# Mutations in a nanobody designed against a RelE/ParE family toxin

The target is a type II toxin-antitoxin system toxin of the RelE/ParE family, from Sphaerotilaceae. The site combines a helical surface with a neighbouring strand and loops, and the binder is a nanobody of 122 residues.

Target sequence: MRARWTREARAQLKHQVHYLAERNRQAADRLYLDAHAAADLIARHPEFGRPIDPRVREWGIGREKRYLLRYVPKALVVDIVEFWHTAQERSLPA

Starting nanobody: QVQLAESGGGLVQAGGSLRLSCAASGRTDYLKFMGWFRQAPGKERDFVAGILISYSNTYYADSVKGRFTITRDNYKNTLYLQMDSLKPEDTAVYYCKGMVLNYSTLKFLDVWGQGTLVTVSS

Backbone model:
Amino acid sequence: MRARWTREARAQLKHQVHYLAERNRQAADRLYLDAHAAADLIARHPEFGRPIDPRVREWGIGREKRYLLRYVPKALVVDIVEFWHTAQERSLPA
Amino acid sequence: QVQLAESGGGLVQAGGSLRLSCAASGRTDYLKFMGWFRQAPGKERDFVAGILISYSNTYYADSVKGRFTITRDNYKNTLYLQMDSLKPEDTAVYYCKGMVLNYSTLKFLDVWGQGTLVTVSS
Repeated sequence: MRARWTREARAQLKHQVHYLAERNRQAADRLYLDAHAAADLIARHPEFGRPIDPRVREWGIGREKRYLLRYVPKALVVDIVEFWHTAQERSLPA
Repeated sequence: QVQLAESGGGLVQAGGSLRLSCAASGRTDYLKFMGWFRQAPGKERDFVAGILISYSNTYYADSVKGRFTITRDNYKNTLYLQMDSLKPEDTAVYYCKGMVLNYSTLKFLDVWGQGTLVTVSS
């Protein structure tokens, strides 16, 4: 099984990496790598994340799990659908 | 390029404890994840516990949460798994896994140790 980042999740990761890079480039590089490491682990073991509803699971990364990654396991792929910092408001329609 | 060597397996009675070690050597600069997986006879290799090295975030399978503790010694590049309250269903070959980032491809290479046997008897 492989990870597939939705367009929205890729933009969210890019936003968080760029936001952090303005303050600490090394931390931003580490976040980028940690996010992809988490995605690869999740693709290999999609059952490890915390279920938040029947289809969506959640995985924490970064210091004190400050970043959250949400994903949907499917037959051949795991869709990474959201990525955000827990102390920041998620970009939502509501 | 990265070599992993496990130790600490053995025979233990139910309720007992063991501590597994996994020493990482070689070019460890891009080693970003280390973890433990286990394979019981006739079963697939299952995740046990892992650590993201940059921030020391830890992750546990539900079946071991509260009983197993993963730690890492930064100076020795050594991963530890403290296994307490062992049960017969914990019997398996335990494998250390590392994930090494290739910056050119942004893909990880999996590195596995040779495994260490843990047998938990009643």

All structures and binding effects here are model predictions, and experiments might show otherwise. Numbering runs sequentially along each chain and follows no antibody scheme. Every mutation is in the nanobody, and each variant is made from and compared with the template, the best design so far.

## Tyrosine 55 to valine and aspartate 110 to glycine

Tyr55 in CDR2 lies against the target's Asp34, Gly62 and Arg63, while Asp110 in CDR3 forms a salt bridge with the target's Arg44. With valine and glycine in their places, predicted affinity falls. The variant cannot be placed reliably, and losing either the ring or the charge could be responsible.

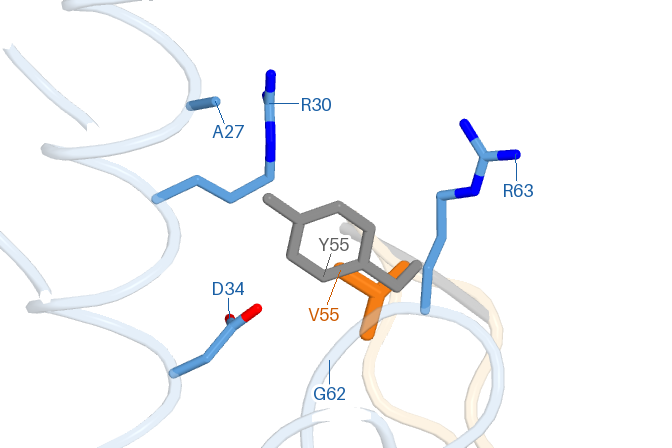
Tyrosine 55 to valine, overlaid on the template pose near target Asp34, Gly62 and Arg63, with the old side chain gray, the new one orange and the target blue. Here and below, any dashes link polar atoms that lie close in one sampled model; only those that persist from model to model count as bonds in the text.

## Phenylalanine 33 to tyrosine and threonine 58 to proline

Phe33 in CDR1 grazes the target's Leu41, and the backbone of Thr58 in CDR2 hydrogen-bonds to the target's Lys65. This variant is predicted to bind worse, and its pose is uncertain. Proline lacks an amide hydrogen and restricts the backbone, which may disrupt that bond, although the added hydroxyl could also contribute.

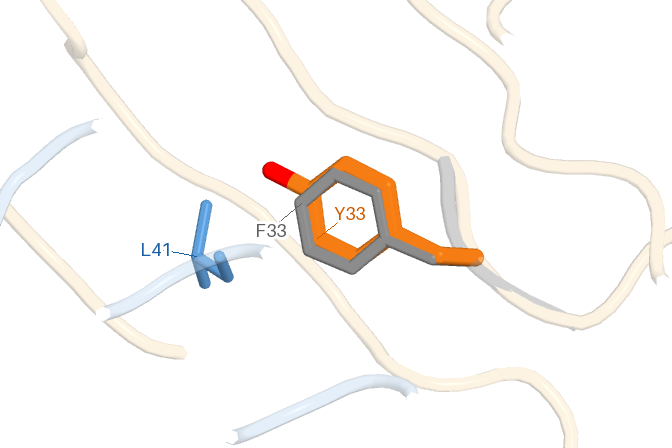
Phenylalanine 33 to tyrosine, overlaid on the template pose beside target Leu41.

## Serine 54 to methionine

Ser54 in CDR2 has no persistent contact with the target. Methionine here is predicted to impair binding. No dependable pose emerges, but there may be too little room for a long side chain beside the target's helix.

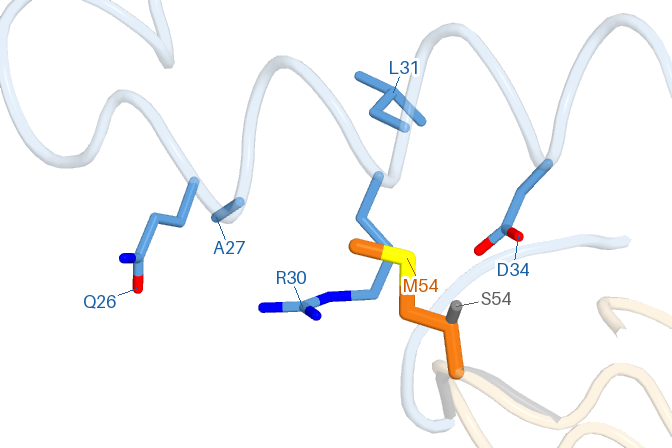
Serine 54 to methionine, overlaid on the template pose near target Arg30, Leu31 and Asp34.

## Tyrosine 55 to aspartate

This mutation alone replaces the ring resting on the target's Asp34, Gly62 and Arg63. Predicted affinity is about the same, and the template is kept. The nanobody shifts, letting Asp55 form a salt bridge with the target's Lys65, while its Tyr59 leaves that lysine for the target's Phe48. The new interactions may offset the lost packing.

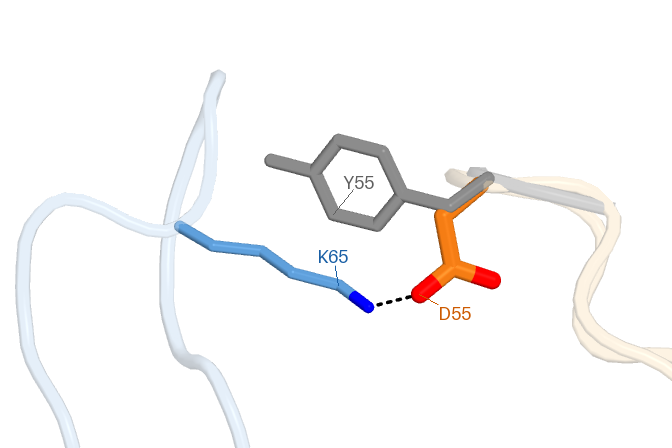
Tyrosine 55 to aspartate near target Lys65, with the template overlaid on the new pose.

## Tyrosine 59 to phenylalanine

The nanobody's Tyr59, in CDR2, contacts the target's Trp59 and Lys65 and hydrogen-bonds to the backbone of its Gly60. Predicted affinity is lower with phenylalanine, and the binding mode is unresolved. Since only the hydroxyl is removed, its bond to the target's strand probably matters.

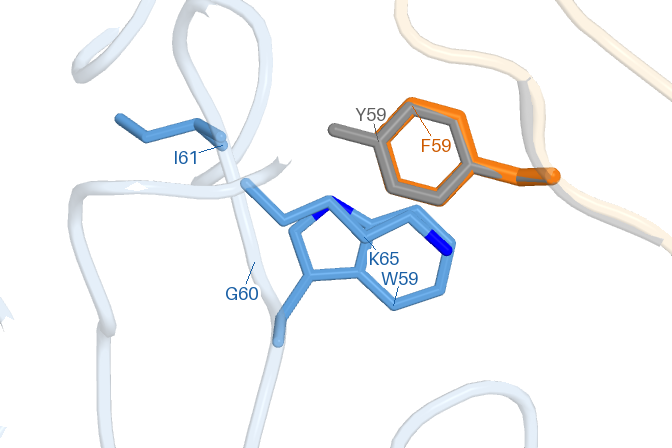
Tyrosine 59 to phenylalanine, overlaid on the template pose near target Trp59, Gly60 and Lys65.

## Tyrosine 55 to asparagine and methionine 99 to glutamine

Tyr55 covers the target's Asp34, Gly62 and Arg63, whereas Met99 in CDR3 makes no lasting contact. The two amides are predicted to impair binding, leaving no trustworthy pose. Asparagine may give up the ring's packing without aspartate's compensating charge, though an effect of glutamine cannot be excluded.

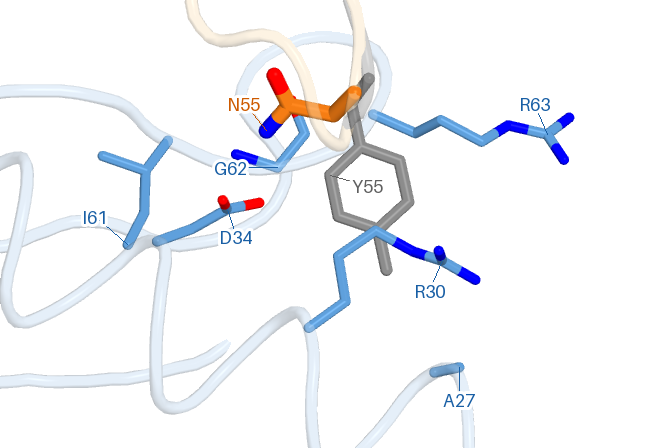
Tyrosine 55 to asparagine, overlaid on the template pose near target Asp34, Gly62 and Arg63.

## Serine 54 to glycine and serine 56 to glycine

Neither CDR2 serine touches the target consistently. With both replaced, predicted affinity falls and the nanobody's position becomes uncertain. The contacts offer no explanation, although two glycines close together might loosen the loop.

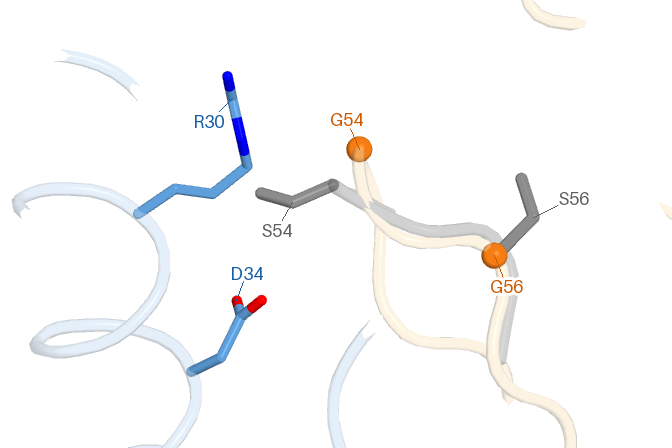
Serines 54 and 56 to glycine, overlaid on the template pose near target Arg30 and Asp34.

## Lysine 32 to glutamine and isoleucine 53 to leucine

Lys32 in CDR1 and Ile53 in CDR2 both lack stable target contacts. Predicted affinity rises, and this variant becomes the template. Gln32 brushes the target's Asp34 and Leu53 still makes no regular contact, but the nanobody's Ser54 gains a hydrogen bond to that aspartate. The benefit may therefore be indirect, and cannot be assigned to either mutation.

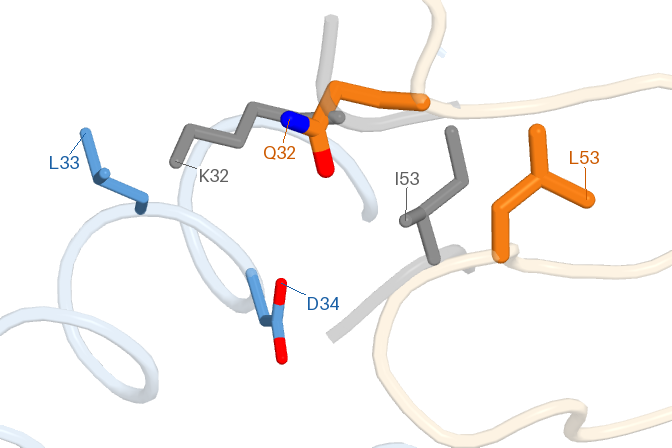
Lysine 32 to glutamine and isoleucine 53 to leucine, near target Leu33 and Asp34.

## Serine 54 to aspartate and tyrosine 55 to threonine

Ser54 now touches the target's Arg30 and hydrogen-bonds to its Asp34, while Tyr55 meets its Arg30, Gly62 and Arg63. The variant is predicted to bind worse. In a shifted pose, Asp54 loses contact and Thr55 only skims the target's Lys65. The nanobody's Phe33, Met99 and Leu101 find new packing, but its Asn57, Thr58 and Tyr59 lose their hydrogen bonds to the target. Repulsion from Asp34 and removal of the ring are both plausible causes.

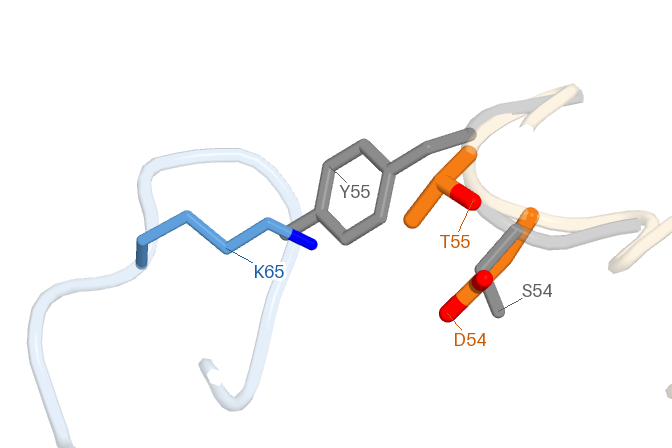
Serine 54 to aspartate and tyrosine 55 to threonine near target Lys65, with the template overlaid on the new pose.

## Asparagine 57 to aspartate

Asn57 in CDR2 hydrogen-bonds to the backbone of the target's Gly62 and rests against its Lys65. With aspartate, predicted affinity falls sharply, and no reliable pose remains. The shape is nearly identical, but a carboxylate cannot donate a hydrogen bond, suggesting that this position needs a donor.

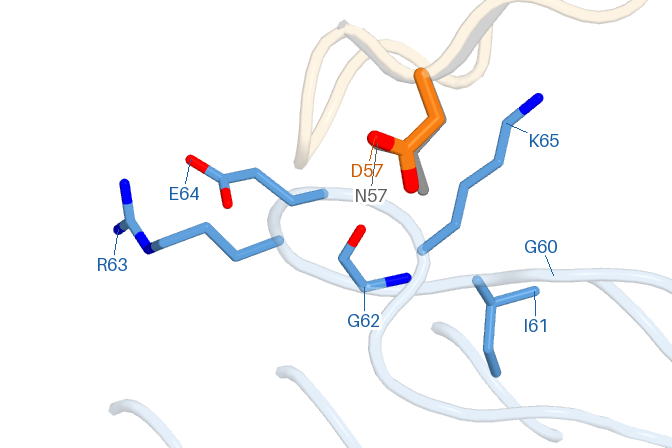
Asparagine 57 to aspartate, overlaid on the template pose near target Gly62 and Lys65.

## Tyrosine 55 to tryptophan and methionine 99 to leucine

In the template, Tyr55 contacts the target's Arg30, Gly62 and Arg63, and Met99 its Leu41. Together the mutations are predicted to improve binding, and both are carried forward. Trp55 keeps those partners and adds the target's Ala27, Leu31 and Asp34. Leu99 spans the target's Ala37, Asp40 and Leu41, and the nanobody's Leu52 now meets the target's Trp59. Broader nonpolar packing probably helps, though each mutation's share is unknown.

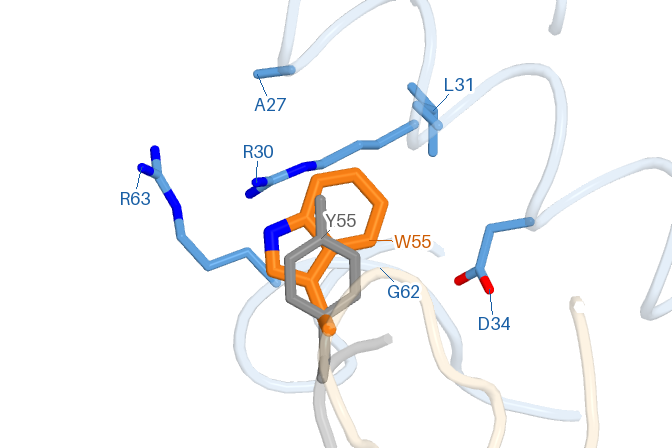
Tyrosine 55 to tryptophan among target Ala27, Arg30, Leu31, Asp34, Gly62 and Arg63.

## Serine 54 to glycine

Ser54 sits against the target's Arg30 and Asp34. Predicted affinity is higher with glycine, giving a new template. The backbones of Gly54 and Trp55 now hydrogen-bond to the target's Asp34, while Trp55 gives up packing against that residue and Leu31. Removing the side chain probably lets the main chain approach the carboxylate. The earlier glycine variant differed in both its template and its additional mutation at position 56.

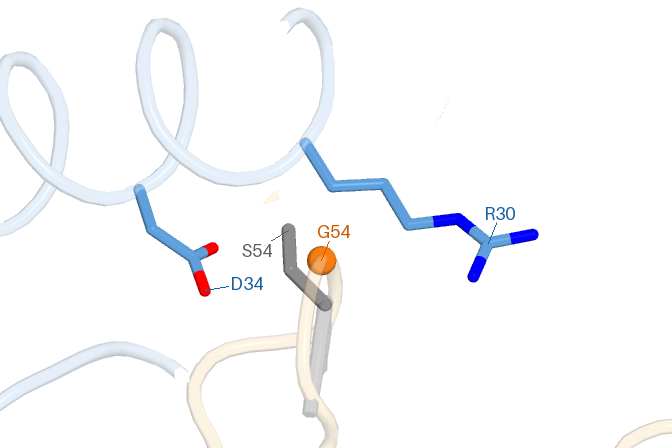
Serine 54 to glycine beside target Arg30 and Asp34.

## Tryptophan 55 to phenylalanine and asparagine 57 to threonine

Trp55 contacts the target's Ala27, Arg30, Gly62 and Arg63, with hydrogen bonds to the Ala27 backbone and to Asp34. Asn57 still bonds to the target's Gly62 and touches its Lys65. The variant is predicted to bind better and becomes the template. Phe55 loses the Ala27 bond, keeps the other contacts and regains the target's Leu31. Thr57 preserves asparagine's interactions, consistent with its hydroxyl acting as a donor. Either the smaller ring or the more rigid threonine could improve the fit.

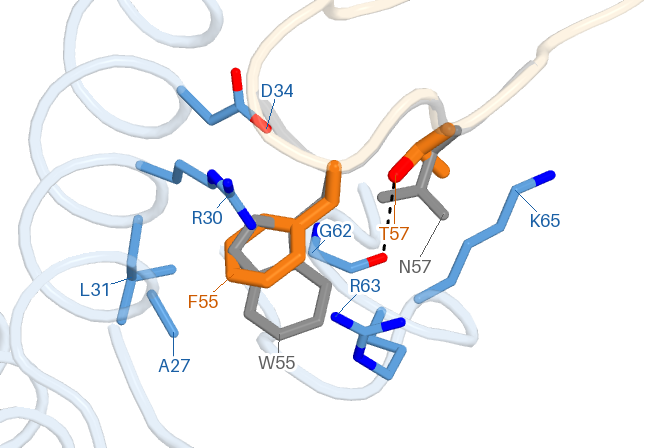
Tryptophan 55 to phenylalanine and asparagine 57 to threonine, near target Leu31, Asp34, Gly62 and Lys65.

## Leucine 109 to valine

Leu109 in CDR3 makes only glancing contact with the target's Arg44. Valine leaves predicted affinity essentially unchanged and is not retained. The contact disappears, suggesting that it contributes little.

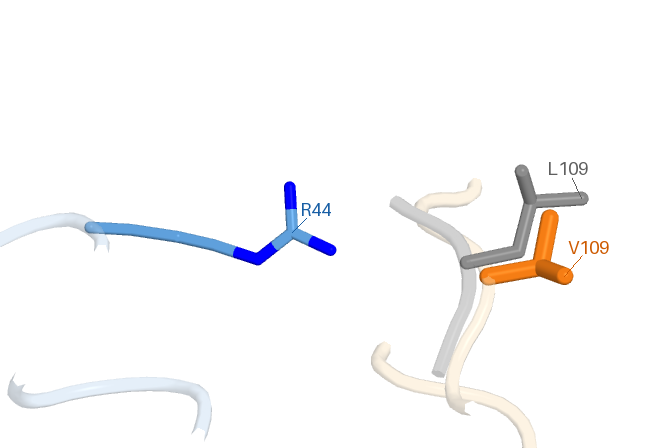
Leucine 109 to valine near target Arg44.

## Phenylalanine 55 to histidine and aspartate 110 to glutamate

Phe55 nestles among the target's Ala27, Arg30, Leu31, Gly62 and Arg63, its backbone bonded to Asp34, and Asp110 pairs with the target's Arg44. Predicted affinity is far lower, and the complex cannot be modelled with confidence. A polar imidazole may suit the partly nonpolar pocket poorly, or the longer glutamate may misalign the salt bridge.

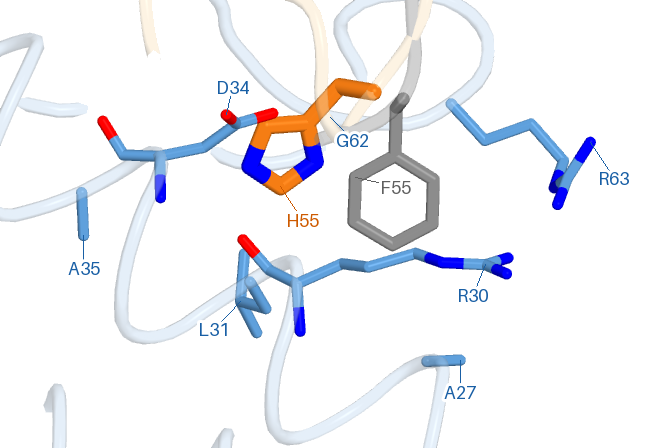
Phenylalanine 55 to histidine, overlaid on the template pose near target Ala27, Arg30, Leu31 and Arg63.

## Serine 56 to glycine and asparagine 102 to aspartate

Ser56 in CDR2 and Asn102 in CDR3 have no sustained contact with the target. Predicted affinity holds level, so the template stands. Neither replacement engages the target, which probably explains the tolerance.

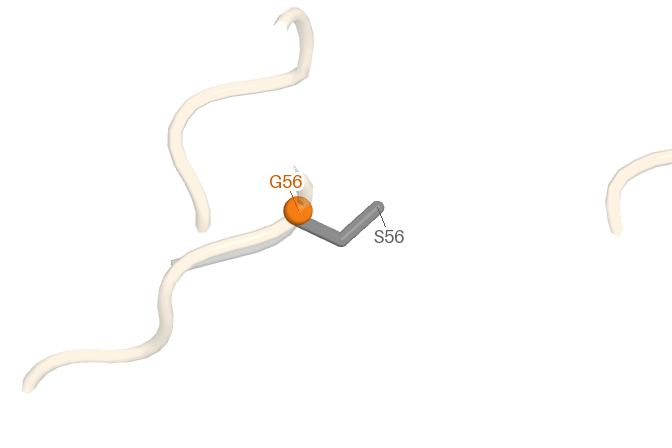
Serine 56 to glycine, with no target residue near enough to draw.

## Leucine 53 to methionine and leucine 109 to valine

Leu53 lightly touches the target's Asp34, as Leu109 does its Arg44. The variant is predicted to bind about as well as the template, which is kept. Met53 remains in slight contact and Val109 again loses contact, so both positions appear peripheral.

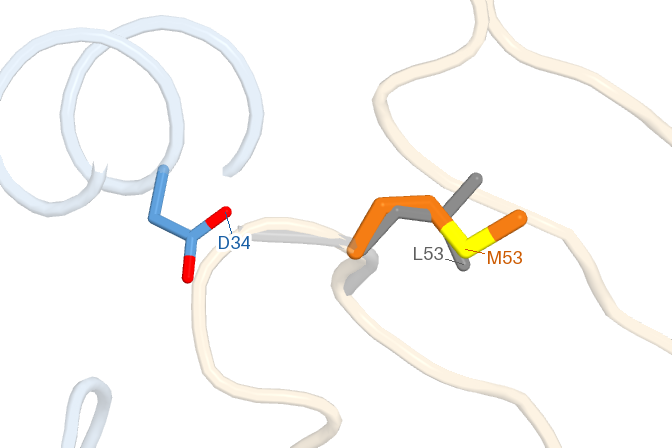
Leucine 53 to methionine near target Asp34.

## The final design and what the target favors

The best design is the variant that introduced Phe55 and Thr57, and it also carries Gln32, Leu53, Gly54 and Leu99. Its interface is modelled with confidence, and its predicted affinity is far higher than that of the starting nanobody.

Final nanobody: QVQLAESGGGLVQAGGSLRLSCAASGRTDYLQFMGWFRQAPGKERDFVAGILLGFSTTYYADSVKGRFTITRDNYKNTLYLQMDSLKPEDTAVYYCKGLVLNYSTLKFLDVWGQGTLVTVSS

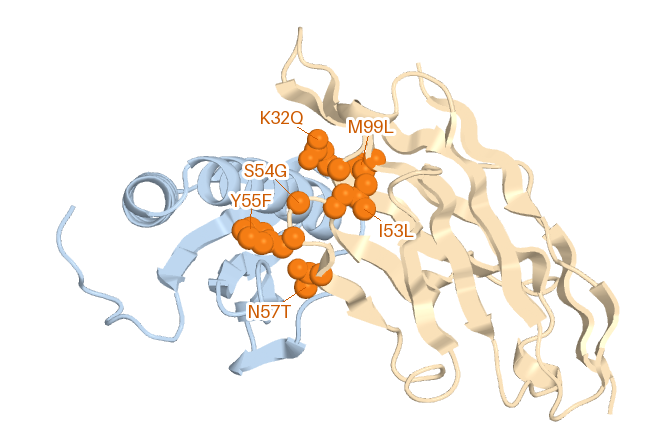
The final complex, with the target pale blue, the nanobody pale orange and the side chains that differ from the start as orange spheres.

The predictions favor an interface centred on CDR2. Glycine at nanobody position 54 lets the backbone bond to the target's Asp34. Position 55 favors a large hydrophobic ring between the target's helix and its Gly62 and Arg63, although aspartate is tolerated in a different pose. Position 57 appears to need a neutral donor for the target's Gly62 backbone, position 58 a backbone able to bond to its Lys65, and position 59 a tyrosine to reach its Gly60.

Elsewhere, the nanobody's Leu99 and Phe108 cover the target's helix around Ala37 and Asp40, and its Asp110 pairs with the target's Arg44. Framework residues Phe37 and Phe47 meet the target's His45 and Phe48, respectively. None of these five is tested alone, so their importance is less certain. Nanobody positions 53, 56, 102 and 109 tolerate the substitutions tried in the final design.

The predictions argue most directly against methionine at position 54, aspartate at 57 and removal of the hydroxyl at 59. Aspartate at 54, proline at 58, valine, asparagine, threonine or histidine at 55, and replacement of Asp110 also look unfavorable, though that evidence comes only from paired mutations.